Shaping a nanobody against an Algoriphagus EboA domain-containing protein

The chemical problem at this site is that greasy and charged side chains sit close together. The target's helices present phenylalanines, valine and isoleucine among acidic and basic residues, so a binder has to cover nonpolar surface without stranding the charges around it. All complexes here are computed, and every verdict on binding comes from those models, with nothing measured.

Target sequence: MYELEALYAALPVMPFSKEMVGRAREGLRTNITSVFDAVALNNPYPSTYFDEDAWNQMVVKAIFMQRPLYKIQNSDQRANLALAGIIIDFAHERWAAGRDVMPELWRFVGPFISEENIQDIRKVVEGGDELEQKAALLACNMSDYPEAKALLKQYPKIEEKIKSGFITWEAIGQEAFERN

Starting nanobody: QVQLVESGGGLVQAGGSLRLSCAASGRDFILFAMGWFRQAQGKEREFVATIRFFSGGTYYTNSVKGRFTISRDDATNTVYLQMNSLKPEDTAIYYCAAPEIYVRGGVLKPSQVSYWGQGTQVTVSS

Numbering is sequential along each chain, with no antibody scheme applied. Every mutation is in the nanobody, and each variant is compared with the parent sequence, meaning the best design up to that point.

Variant 1. For Phe54 to Leu with Ser55 to Ala, both in CDR2, predicted binding stays about level with the parent sequence. Leu54 still covers target Phe64 and Phe90 and now meets Glu93, but gives up Ile63 and a backbone hydrogen bond to Arg94. Ala55 has no hydroxyl to bond with target Glu93. Neither the ring nor the hydroxyl seems indispensable, and the parent stays.

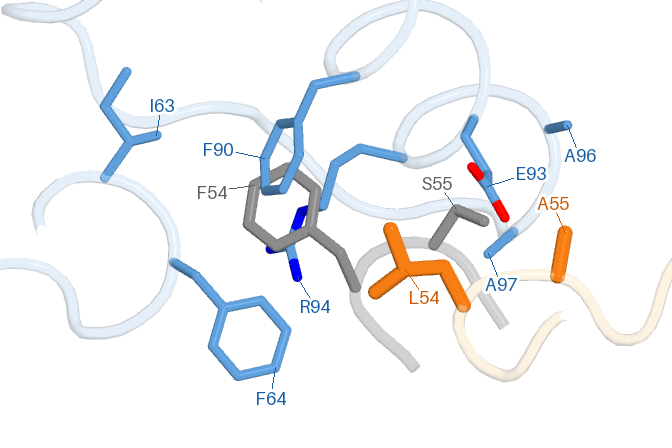
Phe54 to Leu and Ser55 to Ala near target Phe64, Phe90 and Glu93, with old side chains gray, new ones orange and target residues blue. These views use one predicted model apiece and draw its polar contacts as dashes; the text goes by what most predictions agree on, which may be fewer bonds.

Variant 2. On this prediction, Ser55 to Asp with Arg104 to Ser in CDR3 would make binding much weaker. No reliable docking emerges, so only the old contacts can guide us. Asp55 would put an acid beside target Glu93, and Ser104 cannot replace arginine's salt bridge to target Asp89. Either could be responsible.

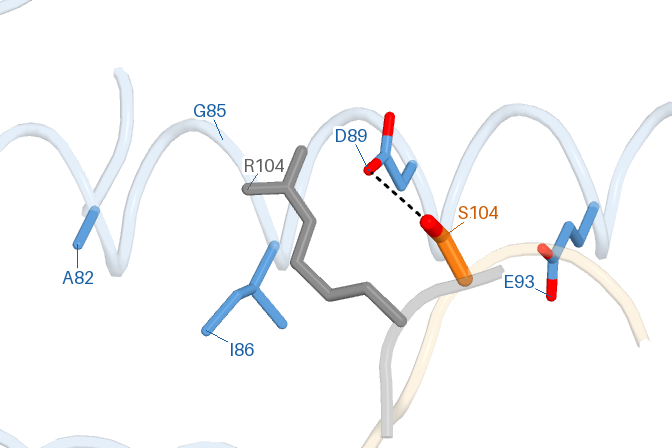
Arg104 to Ser, with target Ile86 and Asp89.

Variant 3. Once Asp28 in CDR1 becomes Asn, the binder is expected to grip about as tightly as before. Both side chains rest against Ile32 in a target loop, which suggests that shape matters more here than charge. Asp28 stays.

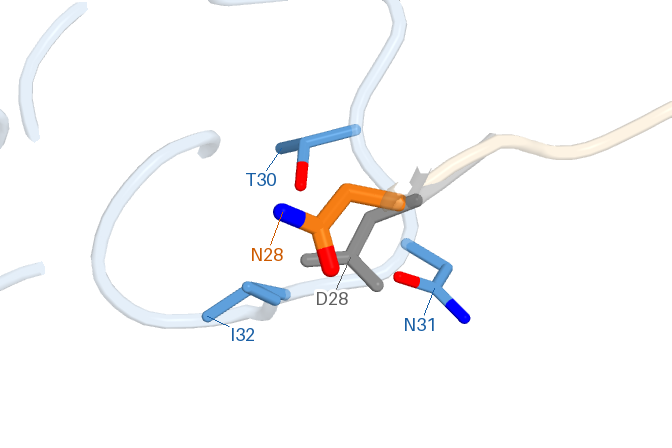
Asp28 to Asn beside target Thr30, Asn31 and Ile32.

Variant 4. Phe32 to Met in CDR1, with Ile101 to Thr in CDR3, improves predicted binding. The phenylalanine lay against target Lys61 and Phe64, whereas flexible Met32 reaches Val60 and Phe64, a more uniformly nonpolar pair. Thr101 keeps the contact with target Gln57 and may suit that polar neighbor better. Binder Asp28 also gains a backbone hydrogen bond to target Thr30. The credit cannot be divided, and both mutations enter the parent sequence.

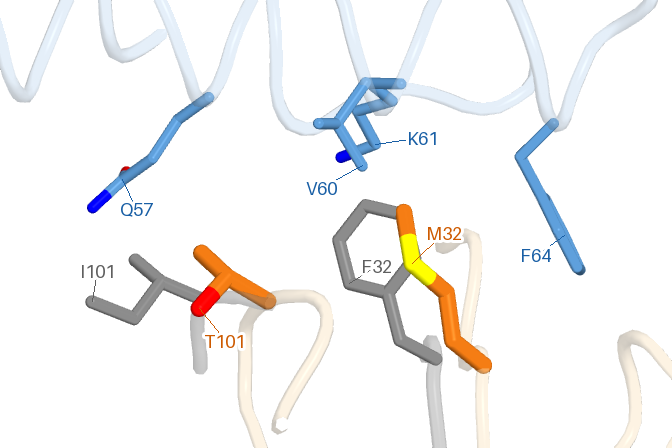
Phe32 to Met and Ile101 to Thr, with target Gln57, Val60, Lys61 and Phe64.

Variant 5. With Ile30 to Phe in CDR1, modelled binding deteriorates. The ring keeps isoleucine's contacts with target Asn31, Lys61 and Phe64 and adds Met65, along with a main-chain hydrogen bond to Arg29. However, binder Asp28 loses its backbone bonds to target Thr30 and Asn31. The extra bulk probably nudges the loop out of register.

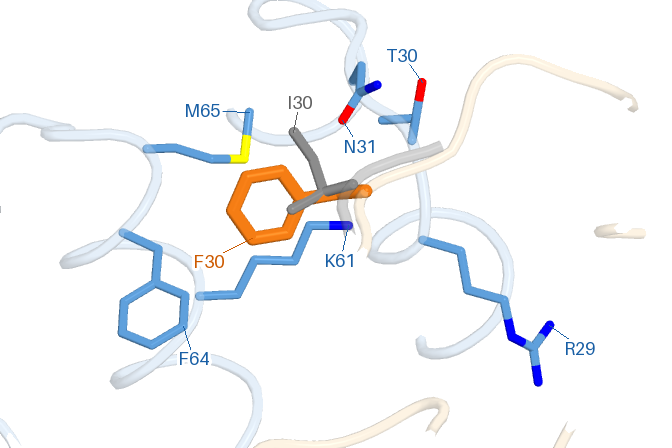
Ile30 to Phe among target Asn31, Lys61, Phe64 and Met65.

Variant 6. Ile30 to Val, together with Ser114 to Asp in CDR3, is predicted to make binding stronger. Val30 touches the same target Asn31, Lys61 and Phe64 with one carbon fewer, while position 114 has no lasting contact before or after. A preference for compactness at 30 would fit the phenylalanine result, but the contacts do not explain the gain, and Asp114 could act indirectly. Both are carried forward.

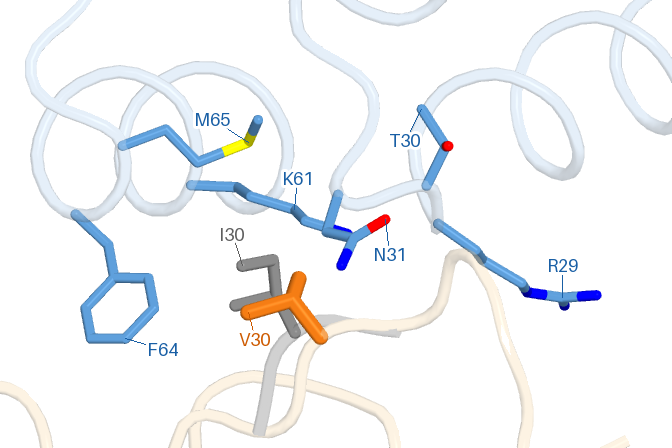
Ile30 to Val, with target Asn31, Lys61 and Phe64.

Variant 7. After Lys109 to Arg in CDR3, the computed grip is much the same. The positive charge is conserved and neither side chain engages the target steadily, so there is little to gain or lose. Lys109 remains.

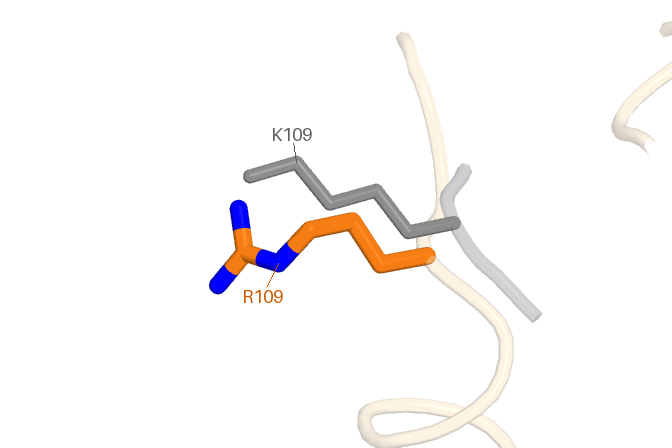
Lys109 to Arg, with no target residue near enough to draw.

Variant 8. Asp28 to Thr with Phe29 to Lys, both in CDR1, weakens predicted binding. Asp28 only grazes the target loop in this parent, and Thr28 makes no persistent contact. Phe29 lay against target Arg29, a favorable kind of pairing for an aromatic ring, but Lys29 sits against Asn31 instead, perhaps avoiding the like charge. Binder Val30 also leaves target Lys61 and Phe64. A new hydrogen bond from binder Tyr59 to target Glu93 evidently does not compensate.

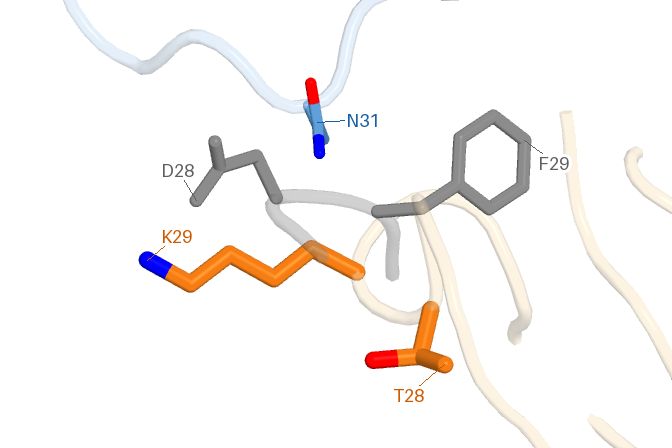
Phe29 to Lys and Asp28 to Thr near target Asn31, with the old binder laid onto the new pose.

Variant 9. For Ser55 to Val with Arg104 to Tyr, predicted binding falls sharply. Val55 adds contact with target Phe90 but loses serine's hydrogen bonds to Glu93 and Arg99. Tyr104 still lies against target Ile86 and Asp89, without the salt bridge or the hydrogen bond to the Gly85 backbone. Packing appears to be a poor substitute for these polar links.

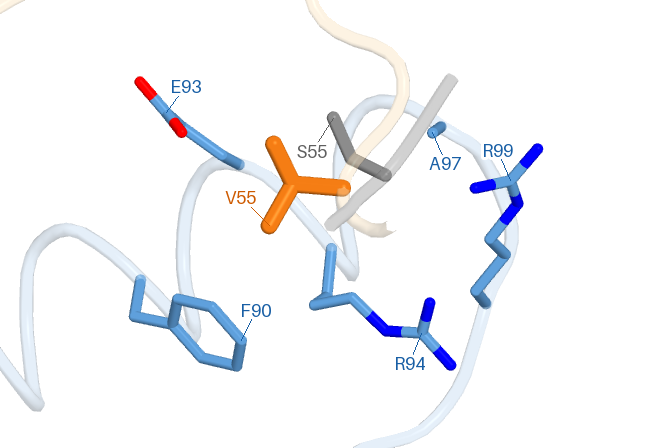
Ser55 to Val, with target Phe90, Glu93, Arg94 and Arg99.

Variant 10. According to the model, Tyr102 to Trp in CDR3 would make binding weaker. Tryptophan keeps the backbone hydrogen bond to target Gln57 and the packing on Val60 and Ile86, and extends to Phe90 and Glu93. Yet binder Arg104 loses its bond to target Gly85, so the larger ring may gain surface at its neighbor's expense.

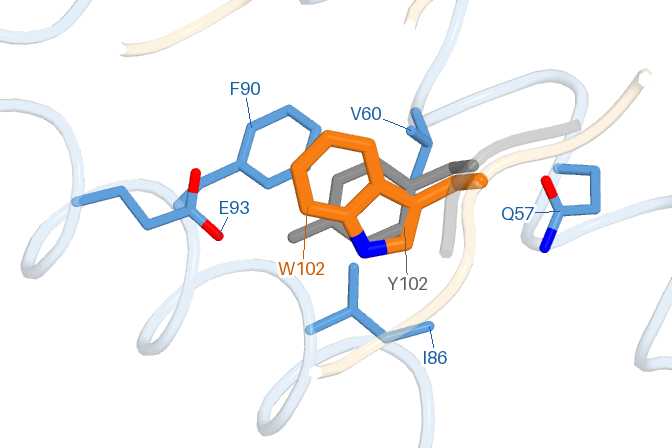
Tyr102 to Trp among target Val60, Ile86, Phe90 and Glu93.

Variant 11. Once Arg52 to Glu and Phe53 to His are made in CDR2, the binder is expected to hold far more loosely. The model finds no convincing placement for it. Arg52 formed a salt bridge with target Glu93, which a glutamate would repel, and Phe53 packed against target Phe64, where histidine is a more polar partner. The charge reversal is the likelier cause, though it is not isolated.

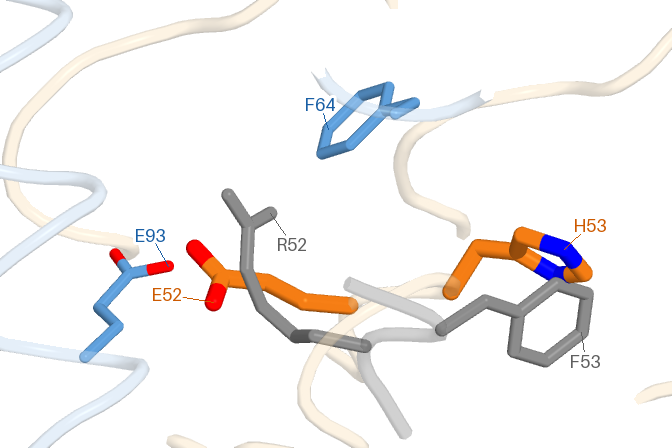
Arg52 to Glu and Phe53 to His, with target Phe64 and Glu93.

Variant 12. Phe54 to Val improves modelled binding. Valine keeps target Phe64, Phe90 and the backbone hydrogen bond to Arg94, and adds packing on Glu93 and Arg94 plus a backbone bond to Arg99. Binder Tyr102 now reaches target Phe90 and hydrogen-bonds to Glu93. The short, branched side chain probably lets both loops settle closer, a benefit not seen with leucine when it came with Ala55. Val54 joins the parent sequence.

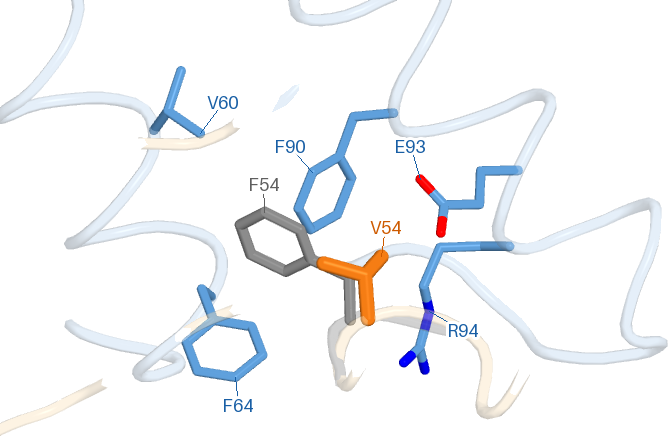
Phe54 to Val against target Phe64, Phe90, Glu93 and Arg94.

Variant 13. With Phe53 to Val and Arg104 to Thr, predicted binding deteriorates badly. Val53 still touches target Phe64, and Thr104 still touches Ile86 and Asp89, but the salt bridge and the Gly85 bond disappear. Binder Tyr102 picks up a hydrogen bond to target Asp89, apparently a poor replacement. Losing Arg104 is the common thread with variants 2 and 9, although it never changes alone.

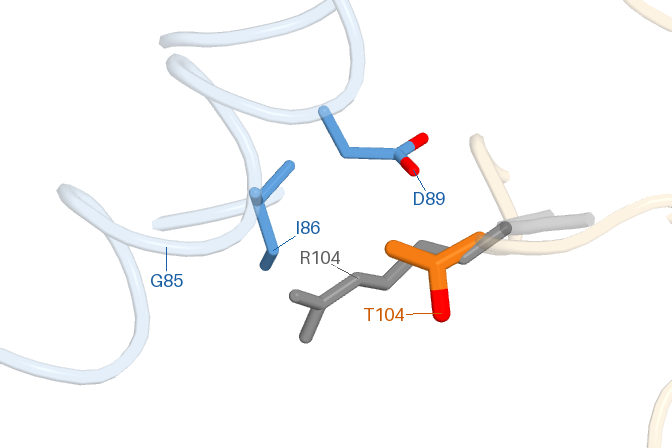
Arg104 to Thr, with target Gly85, Ile86 and Asp89.

Variant 14. On this prediction, Phe29 to Val with Arg52 to Glu would make binding far weaker. Val29 only brushes target Arg29, where the ring had packed, and Glu52 sets a negative charge near target Glu93. Binder Val54 and Tyr102 both lose contact with that glutamate, consistent with repulsion loosening the surrounding interface.

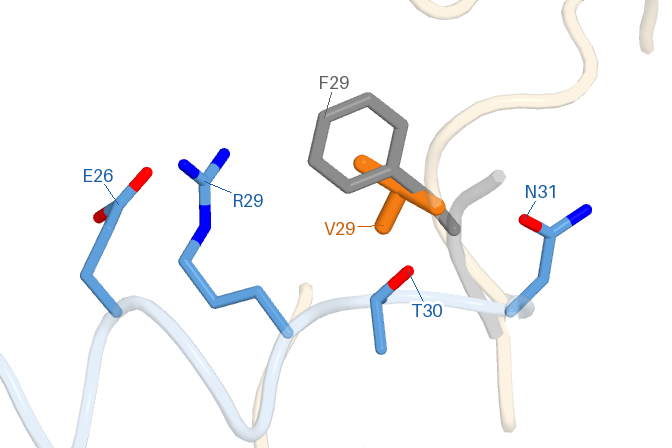
Phe29 to Val, with target Arg29 and Asn31.

Variant 15. Once Gly56 in CDR2 becomes Arg, the expected grip is much looser. Glycine scarcely touched target Arg99, whereas arginine presses a like charge against it, and binder Val54 loses its backbone bond to that residue. Repulsion is a plausible cause, as are added bulk and the loss of glycine's backbone freedom.

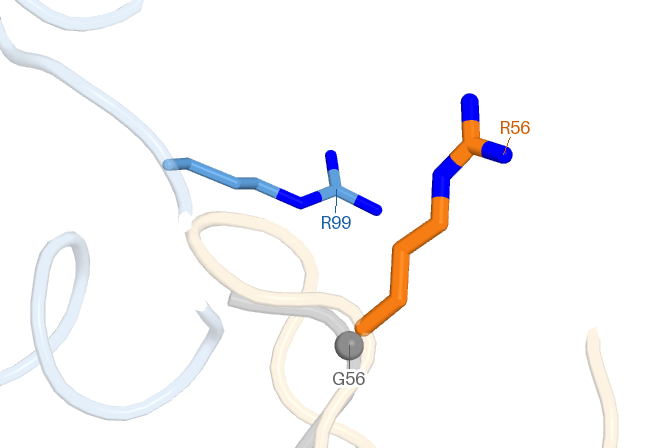
Gly56 to Arg next to target Arg99.

Variant 16. Ser55 to Gln with Thr101 to Tyr weakens predicted binding. Gln55 preserves the hydrogen bond to target Glu93 and reaches Phe90, but drops the backbone bond to Arg99, while binder Val54 stops packing on target Glu93 and Arg94. Tyr101 meets target Gln57 just as threonine did. Longer side chains may be propping the loops away from the surface.

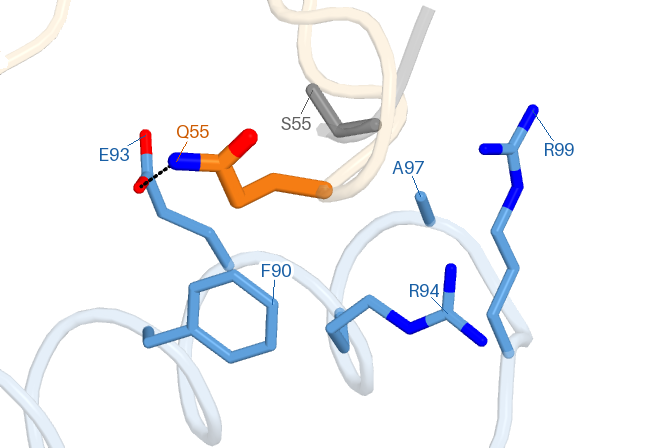
Ser55 to Gln, with target Phe90, Glu93 and Arg99.

Variant 17. For Asp28 to Leu, computed binding declines. Both residues make backbone hydrogen bonds to target Thr30 and Asn31 and pack on Ile32, so the contacts offer no explanation. Since asparagine was tolerated, this position may simply prefer a polar side chain.

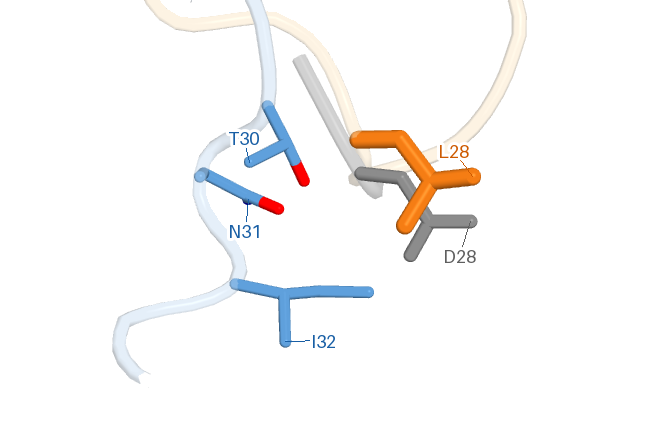
Asp28 to Leu beside target Thr30, Asn31 and Ile32.

The best design overall is variant 12, carrying Ile30 to Val, Phe32 to Met, Phe54 to Val, Ile101 to Thr and Ser114 to Asp. It is predicted to bind far better than the starting nanobody, with moderate confidence in the modelled interface.

Final nanobody: QVQLVESGGGLVQAGGSLRLSCAASGRDFVLMAMGWFRQAQGKEREFVATIRFVSGGTYYTNSVKGRFTISRDDATNTVYLQMNSLKPEDTAIYYCAAPETYVRGGVLKPSQVDYWGQGTQVTVSS

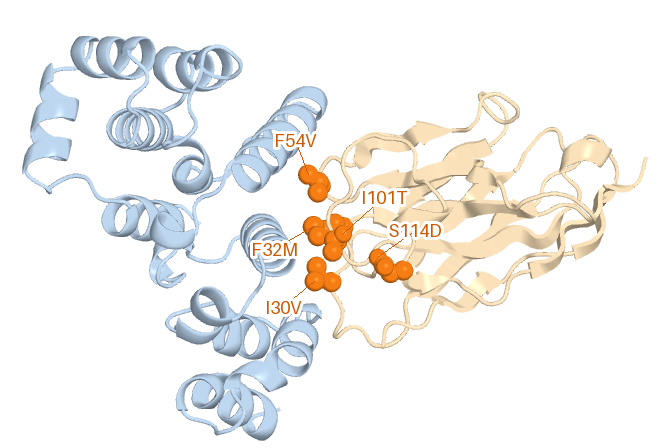
The final complex, with the target pale blue, the binder pale orange and the mutated side chains as orange spheres.

So what does this target want? The predictions favor nonpolar cover for its Val60, Phe64, Ile86 and Phe90, supplied by binder Val30, Met32, Phe53, Val54 and Tyr102. Moderate size seems to serve well, since valine beats phenylalanine at 54, while phenylalanine at 30 and tryptophan at 102 add contacts yet fare worse.

Around that core, the models favor arginines at binder positions 52 and 104 to pair with target Glu93 and Asp89, although the evidence comes from double mutations. At target Arg29, the preferred design keeps binder Phe29 and the salt bridge from Glu100, which is never varied. Small residues at binder 55 and 56 appear to leave room for backbone bonds to target Arg99, and Asp or Asn suits binder position 28. The changes to avoid, on these predictions, are an acid facing target Glu93, an arginine facing target Arg99, and extra bulk that costs neighboring hydrogen bonds.